User: The target is the acetolactate synthase 2 small subunit from Gammaproteobacteria.

Target sequence: MEEYQLTLKANKRPETLERILRVIRHRGFEVKCLNVESTDSAFNLNFTLASKRPLSLLSHQLEKLFDIIEIN

Starting nanobody, numbered sequentially along the chain: QVQLVESGGGLVQAGGSLRLSCAASGSTSSKNIMGWYRQAPGKERELVAAISEDGSSDYADSVKGRFTISRDNAKNTVYLQMNSLKPEDTAVYYCNFRIFSSSGDYTRTYAYWGKGTPVTVSS

A model of the two together, with the target as the first chain:
Amino acid sequence: MEEYQLTLKANKRPETLERILRVIRHRGFEVKCLNVESTDSAFNLNFTLASKRPLSLLSHQLEKLFDIIEIN
Amino acid sequence: QVQLVESGGGLVQAGGSLRLSCAASGSTSSKNIMGWYRQAPGKERELVAAISEDGSSDYADSVKGRFTISRDNAKNTVYLQMNSLKPEDTAVYYCNFRIFSSSGDYTRTYAYWGKGTPVTVSS
């Protein structure tokens, strides 16, 4: 079981956060913590995630979402 | 490393059309997403449309059926055809370019923004 920090910048559409959380769950990652900072143009999301799987499986799926602006 | 040059903005009467263009130059990758955002005075910047290198696209609900995004991958250029323009479409339109840098077991994304091209739709 590995713990990861994942930082995302994403659009502020109504469905954005739900879609991100759905991908995280579907790829077998548990959200331990989530901090959401709403700016004038974007959400800044800071995740603490736990999984037996490598983070790259998640990040490769997240990059396919049009609402994701940056992944770090 | 990536420069974005926007064009095509201006003043147009309601019901009219404009076509925006944005060319990306510099160190680009074949895997990328290009898009258009807009910001009206007193409002937050919002996604208008985005398109991936394979042609998959998405639109804000407010512009569906009126705006069409397209791209020329050979030129790394994205276009936004804006039809049936309304005064509420008045905004500064920003080009956005996201590249994906995959190496080994980690992916980073980088976002680049144009300076914006103003669009004014008068009644």

All structures and outcomes here come from computation, not experiment. Does S to A at position 57 of the binder improve the fit with the target?

Advisor: No, predicted binding is about the same. S57, in CDR2, only grazes the target's F66, so there seems little to lose, although the mutant cannot be placed on the target with confidence. The starting design stays.

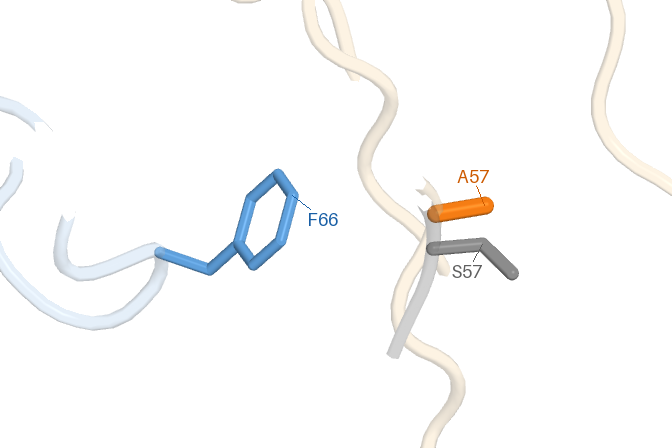
S to A at position 57 near the target's F66, with the old side chain gray, the new one orange and target residues blue. Throughout, dashed lines are the polar contacts of just the one model drawn; the discussion ignores those that don't recur across predictions.

User: How does R to K at position 98 look for binding?

Advisor: Poor; predicted binding deteriorates. R98, in CDR3, hydrogen bonds to the backbone of the target's F66 and I68 and rests against I69. The mutant has no reliable pose. Lysine keeps the charge, so arginine's reach and branched hydrogen-bonding tip may be what matter.

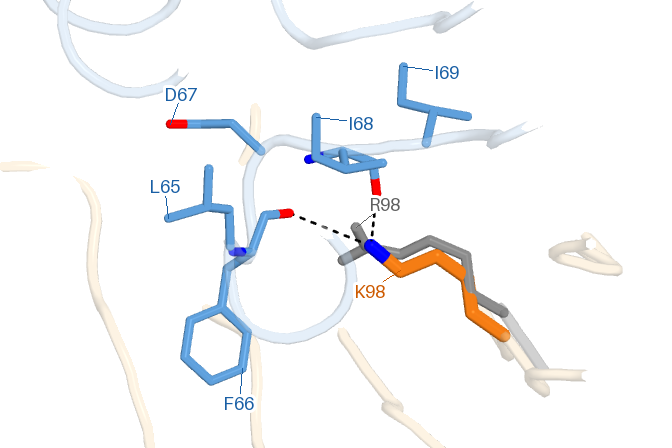
R to K at position 98, with the target's L65 through I69.

User: Suppose A to M at position 50 were introduced. What would happen to binding?

Advisor: It is predicted to weaken. A50, in CDR2, lies against the target's F66. The mutant's placement is uncertain, but methionine may be too long for the space beside that ring.

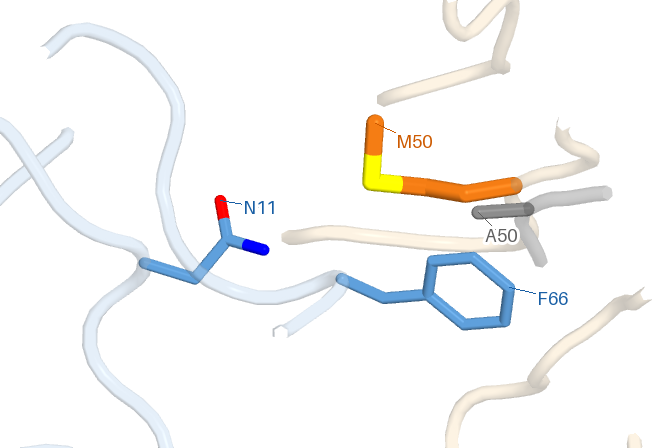
A to M at position 50, with the target's N11 and F66.

User: If the best design so far acquires E to R at position 53, which way does binding move?

Advisor: Probably nowhere; the prediction stays flat. Neither residue at this CDR2 position keeps a steady contact with the target, which may be why reversing the charge matters so little. The change is not kept.

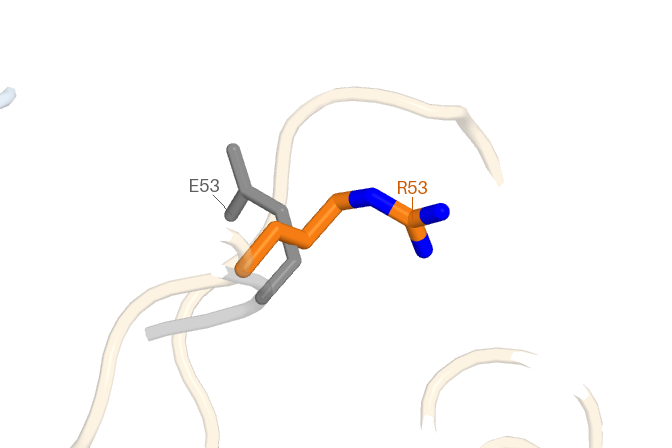
E to R at position 53, with no target residue near enough to draw.

User: Does T to N at position 107 improve complementarity at the interface?

Advisor: Yes, predicted binding improves greatly, and this becomes the best design so far. T107, in CDR3, hydrogen bonds to the target's H60. Asparagine keeps that partner and adds bonds to E63 and the backbone of S59, so its longer amide, both donor and acceptor, seems to suit this polar helix. The binder's Y106 also settles against the target's S56 and S59, and its A111 gains a backbone hydrogen bond to the target's E70.

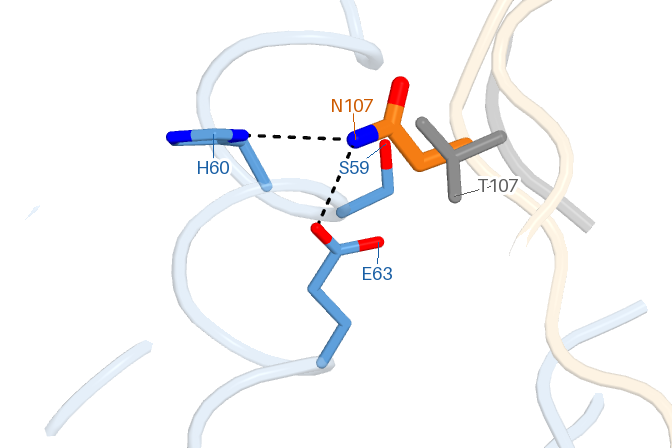
T to N at position 107, with the target's S59, H60 and E63.

User: How does S to F at position 56 of the binder look?

Advisor: Poor; modelled binding deteriorates. Both residues at this CDR2 position merely brush the target's F66, so the added ring finds no firm packing. The binder's framework E44 gains a contact with the target's K12, and the contacts do not explain the decline.

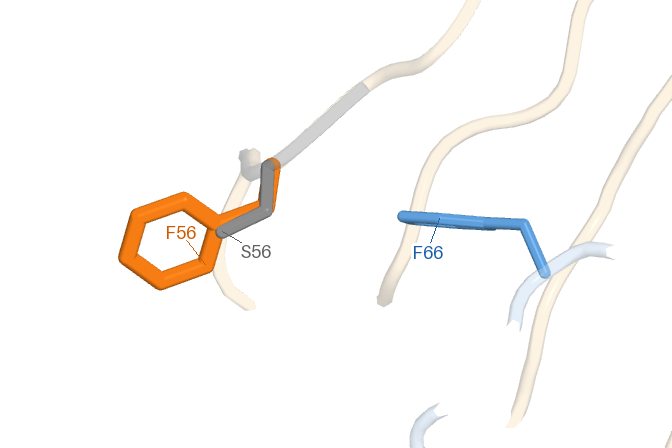
S to F at position 56, beside the target's F66.

User: Suppose R to W at position 98 and Y to T at position 106 were introduced together. What would happen?

Advisor: Binding is predicted to weaken sharply, and no dependable pose emerges. The mutant gives up both the arginine that bonds to the target's backbone and a tyrosine that covers the target's L6, L55, S56, S59 and N72 and hydrogen bonds to the N72 backbone. Either loss could contribute.

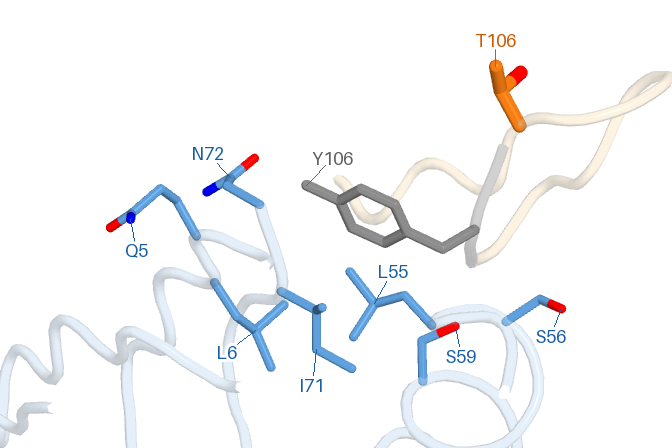
Y to T at position 106, laid onto the earlier design's pose, with target residues including L6, L55, S56, S59 and N72.

User: If the best design so far acquires Y to R at position 106 and R to G at position 108, where does binding go?

Advisor: Far downward, according to the prediction. The broad packing of Y106 disappears, as does the light touch of R108 on the target's I71 and N72, and neither replacement holds a steady contact. The binder's N107 also loses its bonds to the target's S59 and E63, and its A111 the bond to E70. Losing the ring and adding a flexible glycine may unsettle CDR3, though their effects cannot be separated here.

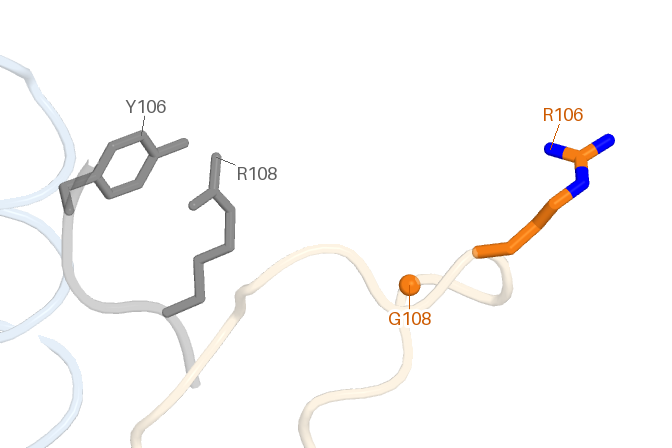
Y to R at position 106 and R to G at position 108, with the old binder laid onto the new pose and no target residue near enough to draw.

User: Do K to R at position 31 and R to V at position 108 improve the fit?

Advisor: No, predicted binding worsens greatly. Position 31, in CDR1, keeps its salt bridge with the target's E63, and V108 just grazes the target's I71. The clearer losses are indirect: the binder's Y106 no longer lies against the target's S59 or bonds to N72, and its A111 loses the bond to E70. Neither change can be blamed alone.

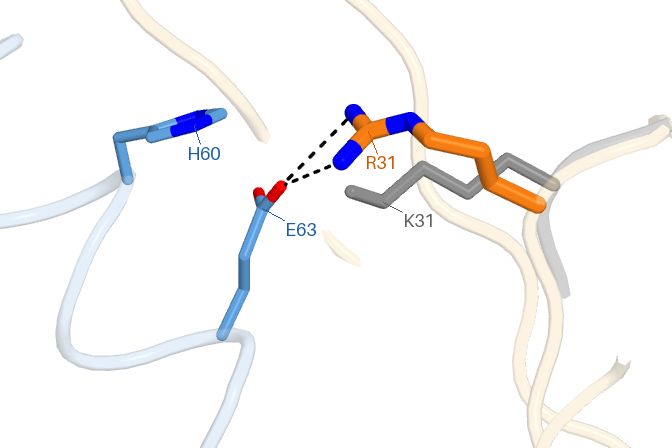
K to R at position 31, with the target's H60 and E63.

User: How do S to L at position 52 and Y to W at position 59 look?

Advisor: Very poor; computed binding falls steeply. In CDR2, leucine touches the target's F66 as serine does, and W59 makes a backbone hydrogen bond to the target's R13, which tyrosine only skims. The binder's R98 and T109 gain bonds to the target's backbone at L65 and I71 respectively, while T109 slips off the target's E70. These contacts do not account for so large a drop.

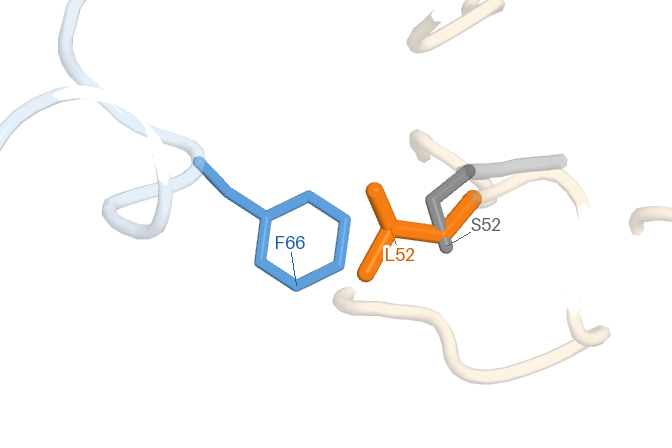
S to L at position 52, beside the target's F66.

User: Suppose T to M at position 109 were introduced. What would binding do?

Advisor: It is predicted to improve, so the change joins N107 in the best design so far. T109, in CDR3, lies against the target's E70 and I71 and pairs backbone to backbone with I71. Methionine keeps all this and also reaches I68 and I69. Its long, nonpolar side chain plausibly suits these isoleucines, outweighing the lost bond between the binder's N107 and the target's S59.

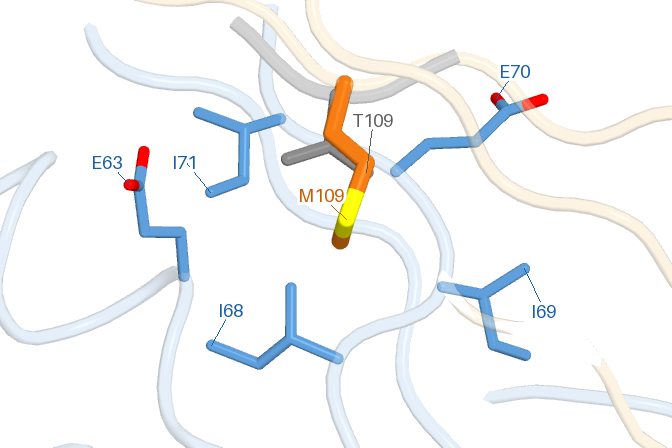
T to M at position 109, with the target's E63 and I68 through I71.

User: If that design acquires N to H at position 107, which direction does binding move?

Advisor: Downward, in the prediction. In this design N107 only lightly touches the target's S59, E63 and I71. Histidine presses against the target's H60 and hydrogen bonds to it, but the binder's Y106 loses its packing against the target's S56 and S59. The bulkier ring may gain its contact at its neighbor's expense.

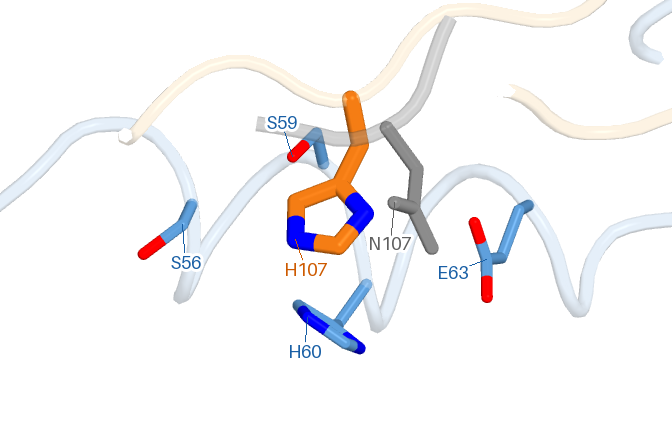
N to H at position 107, with the target's S56, S59, H60 and E63.

User: Does R to Q at position 108 improve complementarity?

Advisor: No, predicted binding worsens. R108 now rests on the target's I71 and hydrogen bonds to N72, whereas glutamine scarcely reaches either. The shorter, neutral side chain seems less able to hold this end of the target's strand.

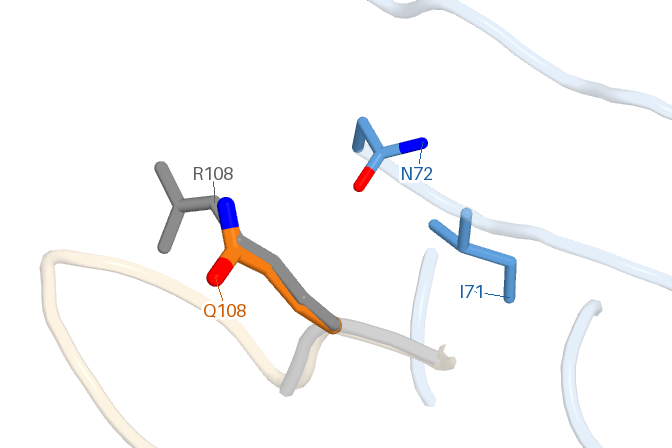
R to Q at position 108, with the target's I71 and N72.

User: How does R to F at position 98 look?

Advisor: Very poor; predicted binding deteriorates sharply, with no trustworthy pose. Phenylalanine's side chain cannot donate the hydrogen bonds that arginine makes to the backbone of the target's F66 and I68, which is a likely cause.

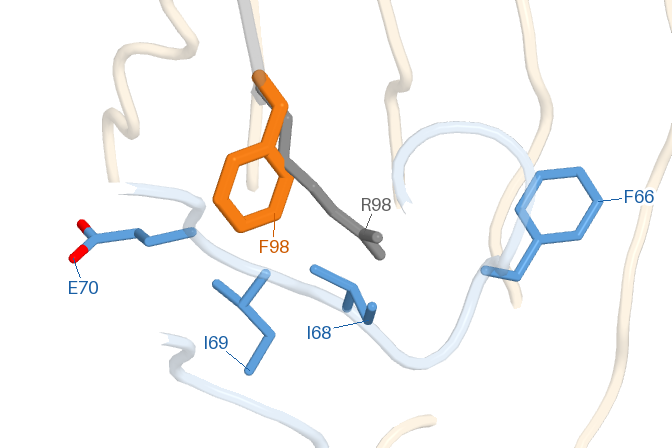
R to F at position 98, laid onto the earlier design's pose, with the target's F66, I68, I69 and E70.

User: Suppose N to D at position 107 were introduced. What would happen?

Advisor: Little change in binding is predicted, so N107 stays. Where asparagine makes only light contacts, the similarly shaped aspartate hydrogen bonds to the target's H60 and has a backbone hydrogen bond with S59. It also puts a negative charge near the target's E63, and repulsion may cancel the gain.

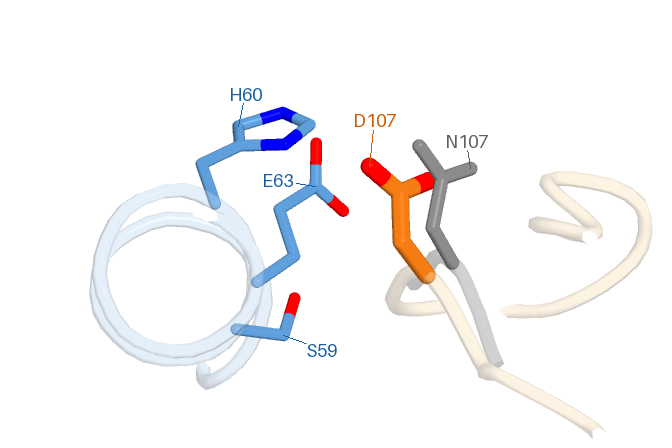
N to D at position 107, with the target's S59, H60 and E63.

User: If the best design so far acquires A to P at position 50 and R to Y at position 98, where does binding go?

Advisor: Steeply downward, as modelled, and the mutant cannot be placed reliably. Both original residues contact the target's F66. The result agrees with the other replacements of R98, but proline could also distort the start of CDR2.

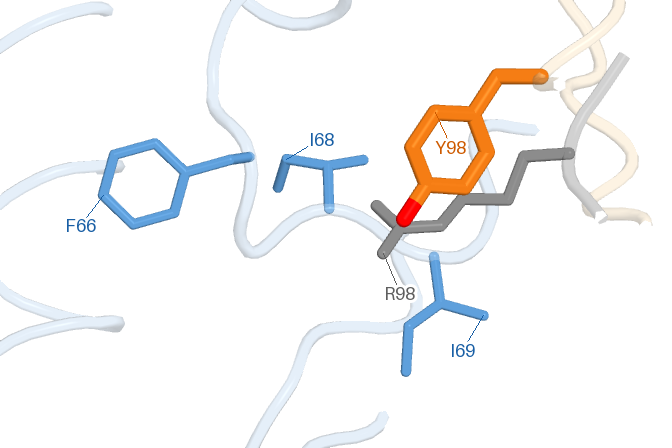
R to Y at position 98, with the target's F66, I68 and I69.

User: Does Y to T at position 106, on its own, improve the fit?

Advisor: No, predicted binding worsens. Tyrosine spreads across the target's L55, S56, S59 and N72, while threonine makes no lasting contact. This isolates the value of Y106, whose large ring probably spans a gap between helix and strand that threonine cannot.

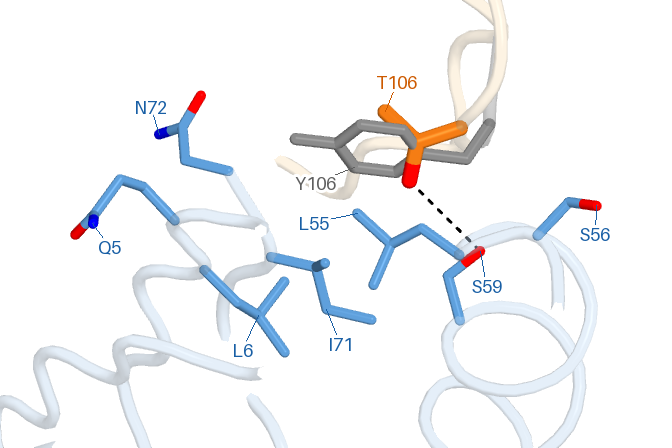
Y to T at position 106, with target residues including L55, S56, S59 and N72.

User: How does S to L at position 52 look by itself?

Advisor: Poor; computed binding deteriorates. Leucine sits against the target's F66 as serine does, but the binder's I33, in CDR1, loses its contact with that ring. A larger residue here may crowd the pocket around F66.

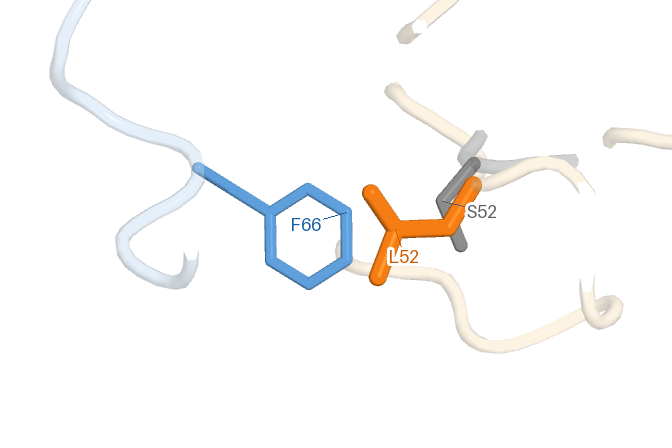
S to L at position 52, with the target's F66.

User: Suppose S to R at position 56 and F to T at position 100 were introduced into the binder. What would happen?

Advisor: Binding is predicted to improve, and both changes are kept. The binder's S56 by now lies against the target's F66; arginine retains that contact and adds a hydrogen bond to the backbone of the target's K64. In CDR3, T100 largely gives up phenylalanine's contact with the target's E63, which the binder's M109 now reaches. The binder's N107 regains its bond to the target's S59, while its R45 and A111 lose backbone bonds to the target's D40 and E70. Arginine's reach or the room freed by threonine could help, but neither change is tested alone.

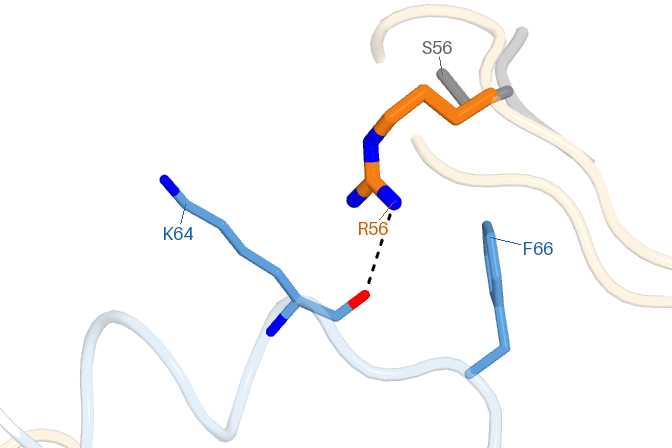
S to R at position 56, with the target's K64 and F66.

User: Which design is best overall?

Advisor: It carries T to N at position 107, T to M at position 109, S to R at position 56 and F to T at position 100. Its predicted binding is far better than the starting design's, and its interface is modelled with confidence.

Final sequence: QVQLVESGGGLVQAGGSLRLSCAASGSTSSKNIMGWYRQAPGKERELVAAISEDGRSDYADSVKGRFTISRDNAKNTVYLQMNSLKPEDTAVYYCNFRITSSSGDYNRMYAYWGKGTPVTVSS

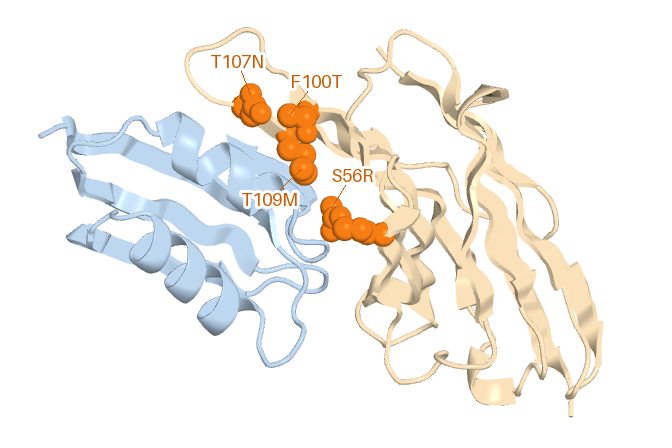
The whole final complex, with the target pale blue, the binder pale orange and side chains that differ from the start as orange spheres.

User: What does this target want from a binder?

Advisor: The predictions favor a close fit around the target's F66, formed by the binder's I33, A50, S52, R56 and D58, with small side chains at 50 and 52 and arginine at 98 to bond to the target's backbone. R56 is supported only together with T100.

Along the target's helix and final strand, they favor a CDR3 with tyrosine's broad ring at 106, a compact polar asparagine or aspartate at 107, arginine at 108 and a long, nonpolar methionine at 109. The binder's Y37, E44 and D58 add polar contacts with the target's N11, K12 and R13 respectively, though no mutant tests their importance.

The predictions argue against replacing the binder's R98, even with lysine, against shortening Y106 or R108, and against phenylalanine at 56, histidine at 107 or extra bulk at 50 and 52.